The target was the tRNA threonylcarbamoyladenosine biosynthesis protein TsaE from Staphylococcus.

Target sequence: MIRINNLHEMDTFAAKLVSTLVTGDLILLNGDLGAGKTTLAQFIGKHLGVKRHINSPTFNIIKSYQGSKLKMHHMDCYRLEGMEEDLGFDEYFDDDGISIVEWSQFIQDLLPEEHLTIDIHIINEQERELSLNAQGKHYEAIKEAIENEYFID

Starting binder sequence: NLPPLTPEQRERLKEIRYGLMADAAEVFRDDPAAFQAMARRIAEVRSFREYMRLQREFNVEAERVFREAAQ

A model of the two together, with the target as the first chain:
Amino acid sequence: MIRINNLHEMDTFAAKLVSTLVTGDLILLNGDLGAGKTTLAQFIGKHLGVKRHINSPTFNIIKSYQGSKLKMHHMDCYRLEGMEEDLGFDEYFDDDGISIVEWSQFIQDLLPEEHLTIDIHIINEQERELSLNAQGKHYEAIKEAIENEYFID
Amino acid sequence: NLPPLTPEQRERLKEIRYGLMADAAEVFRDDPAAFQAMARRIAEVRSFREYMRLQREFNVEAERVFREAAQ
């Protein structure tokens, strides 16, 4: 578990994460309403070099942004509960850039099997704890690289 | 030929098309011809897969307009 004491530390975490990302990477953000999923996505976009304002894509399902380093596809699947059809997510997951998915449980059957999941746990108004869960060797290497920054004193 | 959309799917499709229309009005606020061209394409969307493809194309245009305005 990685402890985040404030927004500055969340920003620092996003910077470290972005340094490990390459095109094609898939990041799933889990957490309760108000946990900071969209805030973390905004920090990730910032460190990818995105200059446009990053807004929640809840009503659009997806918004894409060009960063100086990588493209970012920001997805929110909350409104897709009960959808069982192919919605074309494969075209985004296979596209250049990285994908950030909020509320991915509503498209679980459509997700690539390999991904990194970040669970955001609310401790109090200012503090969070992050759990990293890797699926696949590439994402296991990302998880290890990040955790070495936090757990080696 | 795909099966017809359910009433719930039609309502969700209307909502996301409206969202994209609003975004297009913002991005193309200084280019009425570009807005009208995009608006016609949005009105022709009949499936979520078509919406996702159009959203991708719109994002390319939004990035171009943003970069030109920032210069």

All structures were computed, and each change in binding reflects a model's assessment of the variant's predicted interface, not a measurement.

The first step, R67A in the binder's third helix, was predicted to be neutral. Neither the arginine nor the alanine held a steady contact with the target, so removing the long, charged side chain apparently cost the interface nothing. The starting design remained the incumbent.

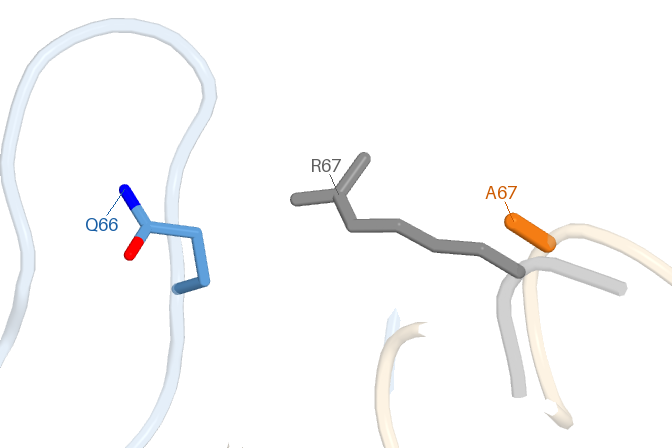
R67A near target Q66, with the old side chain in gray, the new one in orange and the target's residues in blue. Throughout, dashed lines are the polar contacts of just the one model drawn; the discussion ignores those that don't recur across predictions.

L20I, in the first helix, was predicted to bind better and became the incumbent. Both leucine and isoleucine only grazed target N60, but elsewhere binder R12 came to rest against target M83 and binder D23 formed a salt bridge with target K63. Isoleucine branches closer to the backbone and may have subtly changed how the helix sat, although its own contacts did not explain the gain.

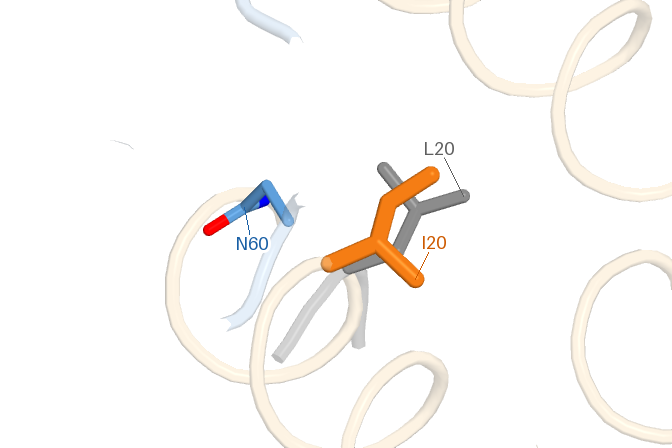
L20I beside target N60.

F48Y, in the third helix, scored below the new incumbent and was discarded. Tyrosine lay against target M83 and L87 just as phenylalanine had, while binder Q55 lost its hydrogen bond to the backbone of target I62. Accommodating the added hydroxyl may have shifted the helix enough to disturb that bond.

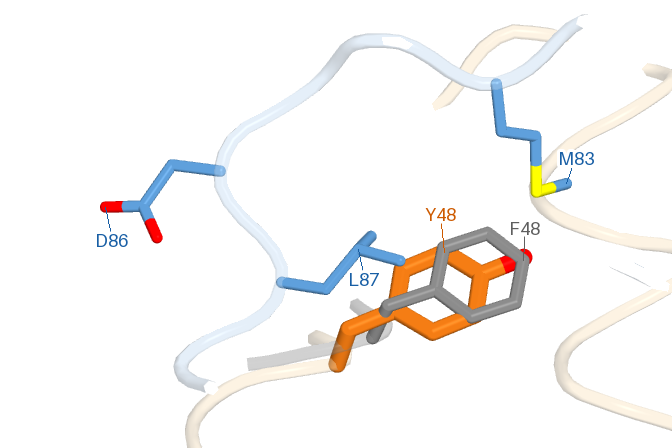
F48Y with target M83, D86 and L87.

With E63T, further along the same helix, the design was predicted to bind far more weakly. The glutamate had formed a salt bridge with target R52 and a hydrogen bond to the backbone of target Q66, and had packed against both residues. The threonine variant could not be placed on the target with confidence, so its contacts were unknown. A short, uncharged side chain was presumably a poor substitute beside the arginine, and E63 was retained.

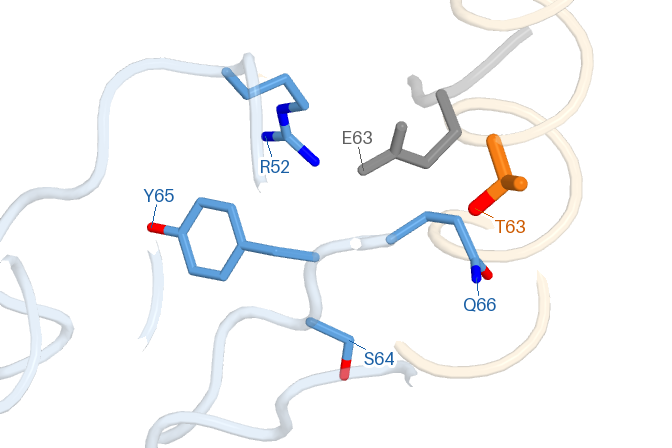
E63T with target R52, S64, Y65 and Q66.

Q55N, in the middle of the third helix, was predicted to bind more tightly. Glutamine had packed against target I62 and hydrogen-bonded to its backbone, whereas asparagine bonded to the backbone of both N60 and I62. Binder N59 also gained a bond to the I62 backbone, and binder F48 and M52 picked up packing against target L80 and L87, respectively. Against this, binder R12 left target M83, and binder R49 lost its salt bridges with target D90 and E91.

Asparagine offers the same amide on a side chain shorter by one carbon, which probably suited the close approach of the target's main chain where a loop runs into a strand. The design carrying L20I + Q55N became the incumbent.

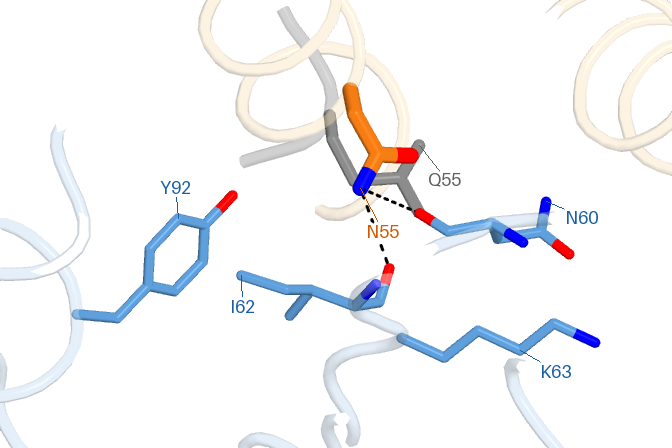
Q55N with target N60, I62, K63 and Y92.

Repeated on this background, F48Y was predicted to be neutral and was not adopted. Both rings packed against target L80 and M83, and no contact was lost elsewhere. The contrast with the earlier result suggested that tolerance of the hydroxyl depended on the surrounding interface, perhaps because N55 held the target backbone more securely than Q55 had.

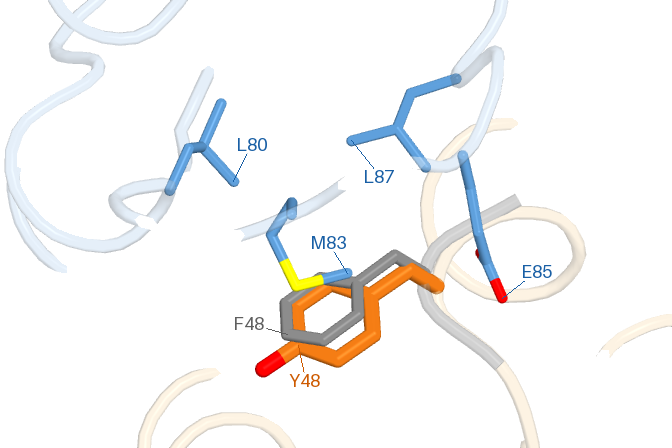
F48Y with target L80, M83, E85 and L87.

E63T was also repeated and was predicted to bind worse than the incumbent. Threonine still packed against target Q66 but reproduced neither the hydrogen bond to its backbone nor the salt bridge with target R52, and binder F48 lost contact with target L80. A new salt bridge from binder R56 to target E91 and a hydrogen bond from binder R67 to target Q66 evidently did not compensate.

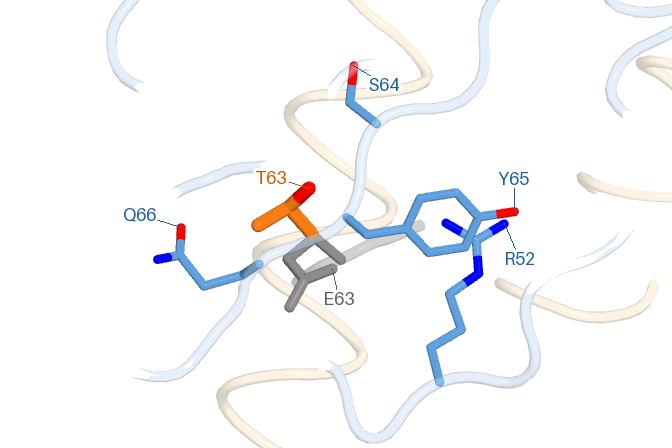
E63T in the Q55N background, with target R52, S64, Y65 and Q66.

E63G scored far below the incumbent. Without a side chain, the position merely brushed target Q66, and both the salt bridge and the hydrogen bond disappeared. Binder F66 also came away from target K51, and F48 from target L80. Glycine tends to destabilize helices, which may have compounded the loss of the carboxylate.

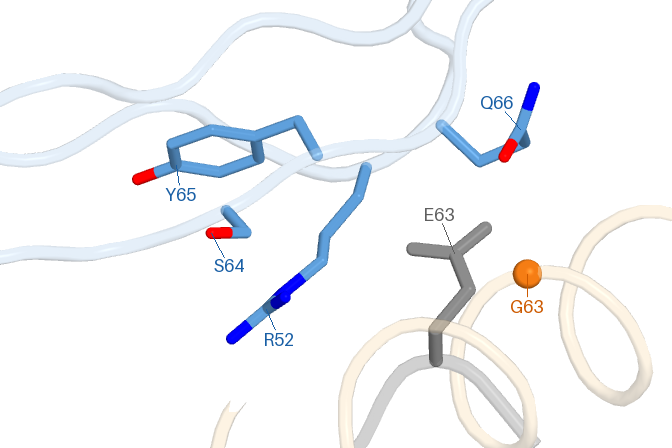
E63G with target R52, S64, Y65 and Q66.

Q9V, near the start of the first helix, left predicted binding essentially unchanged. Glutamine had packed against target M83, and valine lay against E85 instead. Binder F48 moved from target L80 to E85, binder R49 gained packing on target D86 and recovered its salt bridge with D90, and binder N59 lost its bond to the target I62 backbone. These exchanges appeared to cancel out, and Q9 was kept.

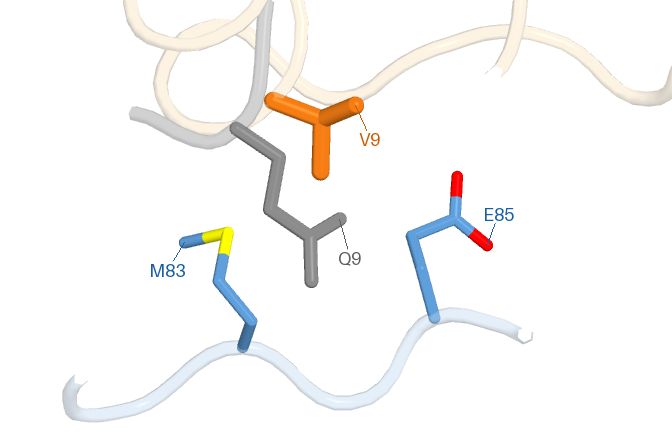
Q9V with target M83 and E85, the old binder superimposed on the new pose.

I16L, also in the first helix, was predicted to be deleterious and was set aside. Isoleucine had packed against target I61, while leucine spread across F59, N60 and I61, and binder F48 lost touch with target L80. The broader contact did not account for the poorer outcome. One possibility was that the shape of isoleucine fitted this loop better, since touching more of a surface does not guarantee a snug fit.

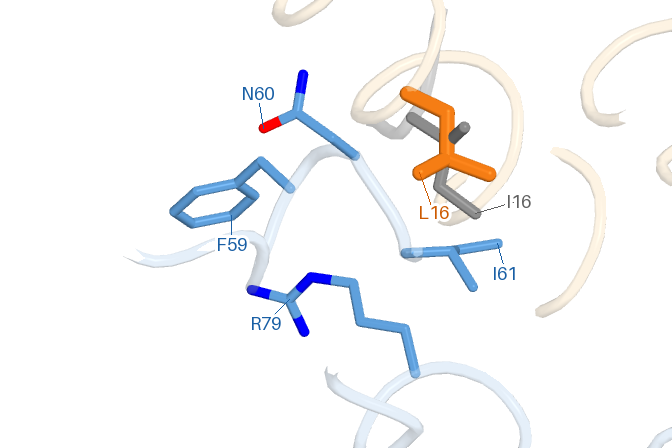
I16L with target F59, N60, I61 and R79.

F66L, near the end of the third helix, was predicted to bind much worse. The phenylalanine ring had lain against target K51 and R52, whereas leucine reached only R52. Binder E63 gained packing on target Y65, and F48 again lost target L80. Leucine probably gave up the favorable contact that an aromatic face can make with basic side chains while offering no polar interaction in return, so the incumbent stood.

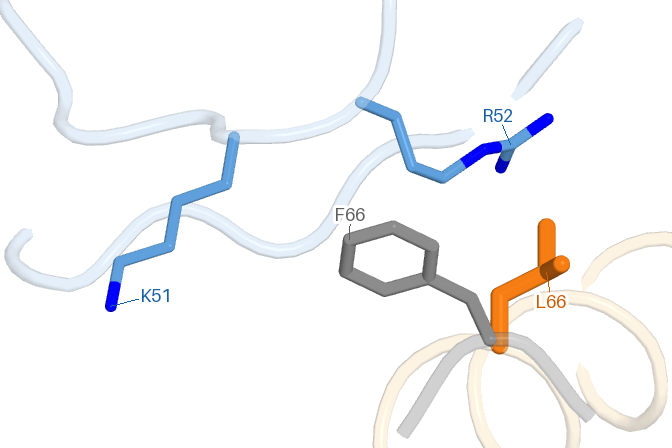
F66L with target K51 and R52.

A large drop in predicted binding followed R56D, in the third helix. The arginine had formed a salt bridge with target D95, hydrogen-bonded to the backbone of target E91 and packed against target Y92, to which its own backbone was also bonded. Aspartate retained only a glancing contact with Y92, and the contact between binder F48 and target L80 was absent. A short, negative side chain was likely both unable to span this patch and repelled by its acidic residues. R56 stayed in place.

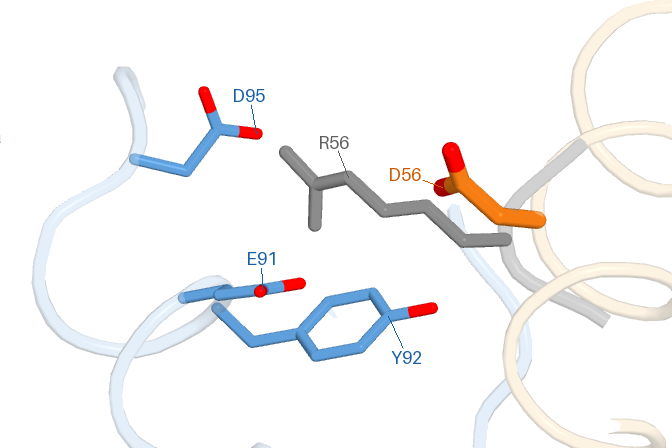
R56D with target E91, Y92 and D95.

R12Q, in the first helix, scored level with the incumbent and was not carried forward. Arginine had packed against target R79 and engaged target E81 through a salt bridge and a hydrogen bond to its backbone, while glutamine scarcely reached R79. The arginine's attraction to E81 may have been offset by its proximity to the positive R79. Binder F48 lost target L80 here too, suggesting that this contact alone did not explain the declines in other steps.

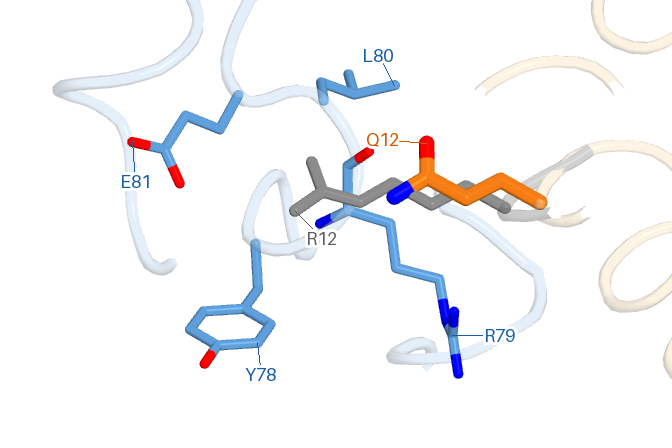
R12Q with target Y78, R79, L80 and E81.

The R49D variant, altered in the third helix, was predicted to bind far more weakly and was rejected. Arginine had formed a salt bridge with target D86 and a hydrogen bond to its backbone, while its own backbone bonded to target E85. No reliable pose emerged for the aspartate variant. Placing another negative charge against this acidic loop plausibly turned attraction into repulsion.

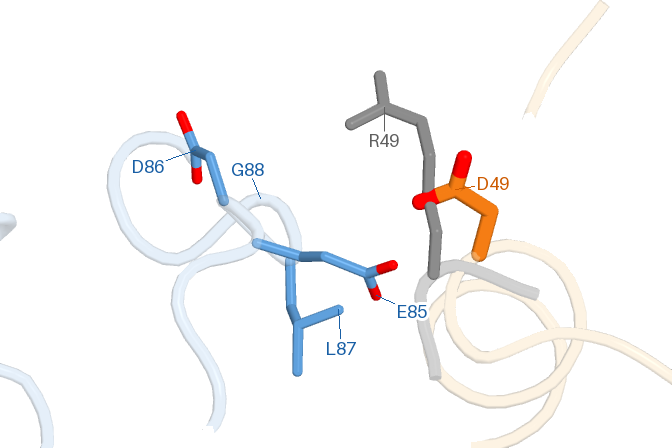
R49D with target E85, D86, L87 and G88.

R12E scored below the incumbent and was dropped. Glutamate kept the packing against target R79 and formed a salt bridge with it, but surrendered the arginine's bonds to target E81. Binder E15 gained packing on R79, while binder Q9 and F48 lost target M83 and L80, respectively. Because glutamine had been tolerated without the E81 bonds, the penalty more likely came from adding negative charge near target E81 and the binder's own E15.

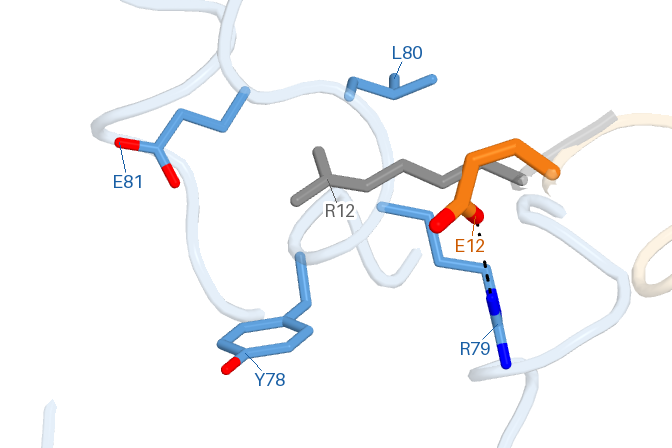
R12E with target Y78, R79, L80 and E81.

E63H was predicted to be strongly deleterious. Histidine packed against target Q66 but replaced neither the glutamate's bond to that backbone nor its salt bridge with target R52. Losses extended along the helix, as binder F48, M52 and N59 gave up contacts with target L80, I61 and the I62 backbone, respectively. Bulk and polarity apparently could not stand in for a negative charge, and the incumbent was unchanged.

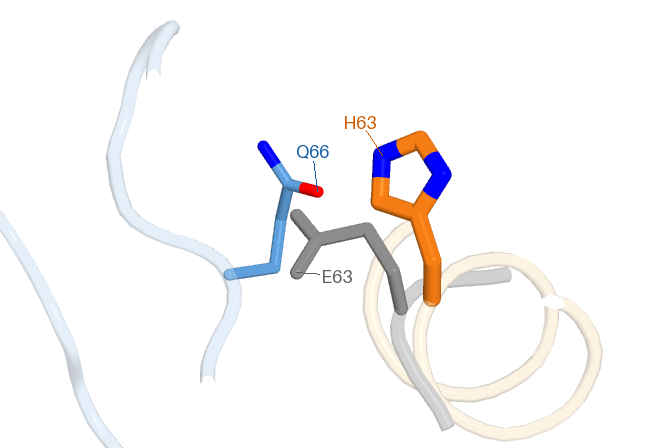
E63H with target Q66, the old binder superimposed on the new pose.

E63K likewise scored far below the incumbent, and its position on the target was too uncertain to assign contacts. Lysine has ample reach but would bring a positive charge to the spot where glutamate had paired with target R52. Together with the threonine, glycine and histidine results, this pointed to the carboxylate as the feature that mattered, and E63 remained.

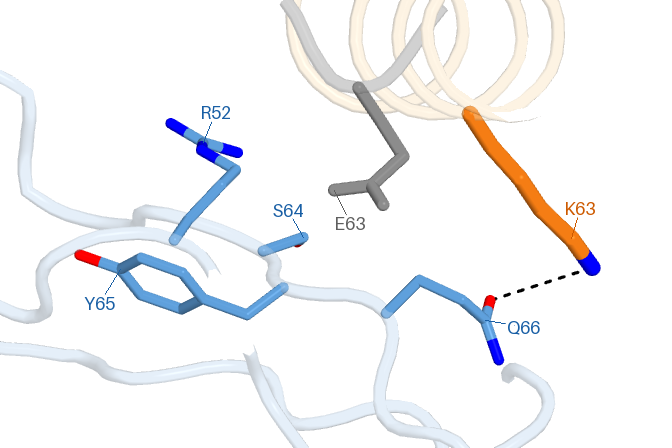
E63K with target R52, S64, Y65 and Q66.

R67Q made no appreciable difference to predicted binding and was not kept. Arginine had only skimmed target Q66, and glutamine made no lasting contact. As with alanine, the result suggested that this position contributed little in these designs.

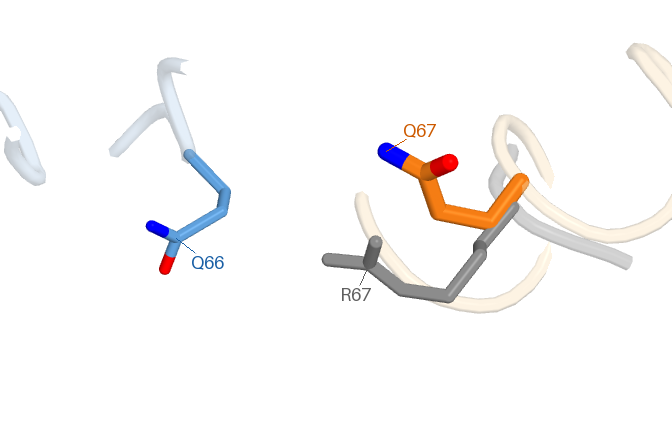
R67Q near target Q66.

F66D was predicted to bind better and replaced the incumbent. Where phenylalanine had packed against target K51 and R52, aspartate formed a salt bridge with R52, packed against target Q66 and hydrogen-bonded to its backbone. It thereby took over the polar bonds of binder E63, which now packed against target S64 and paired with target K71. Binder V27 gained packing on R52 and binder N59 a hydrogen bond to target Y92, while binder Y51 lost contact with target I61.

Unlike leucine, aspartate exchanged the ring for a complementary charge. The gain probably arose because this basic part of the target could engage both of the binder's carboxylates at once.

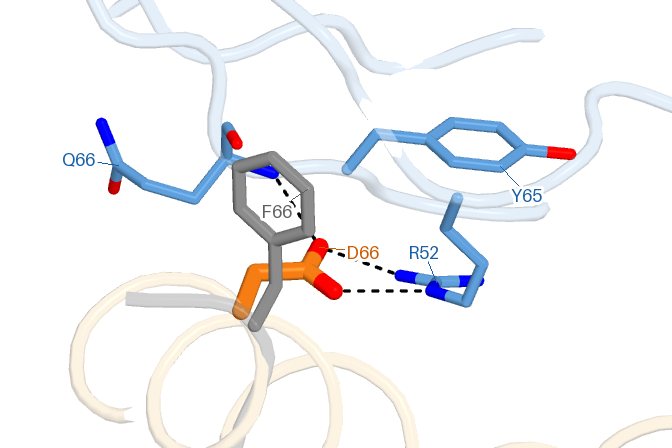
F66D with target R52, Y65 and Q66, the old binder superimposed on the new pose.

The best design overall carried L20I + Q55N + F66D. Its interface was modelled with confidence, and it was predicted to bind far better than the starting design.

Final binder sequence: NLPPLTPEQRERLKEIRYGIMADAAEVFRDDPAAFQAMARRIAEVRSFREYMRLNREFNVEAERVDREAAQ

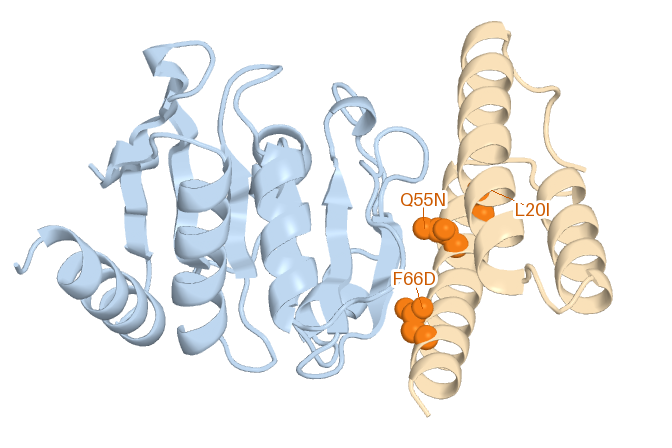
The final complex, with the target in pale blue, the binder in pale orange and the side chains that differ from the start as orange spheres.

Taken together, the predictions favored a binder whose third helix matched the target's charges while bonding to its exposed backbone. They called for glutamate at binder position 63 and aspartate at 66, facing target K71, R52 and Q66, and for arginine at 49 and 56, facing the acidic stretch from target E85 to D95, although R49 showed no steady contact in the final complex. Between these regions, the short amide of binder N55 was preferred against the backbone of target I62, with N59 bonding alongside it. Binder F48 and M52 supplied hydrophobic packing against target M83, I61, I62 and L87, though position 52 was never varied.

In the first helix, the predictions preferred isoleucine to leucine at both 16 and 20, and the unvaried E15 and D23 paired with target R79 and K63. Binder positions 9 and 67 tolerated the replacements tried, and 12 tolerated glutamine. The changes to avoid were acidic side chains at 12, 49 or 56, loss of the carboxylate at 63 and leucine at 66, while tyrosine at 48 was at best neutral.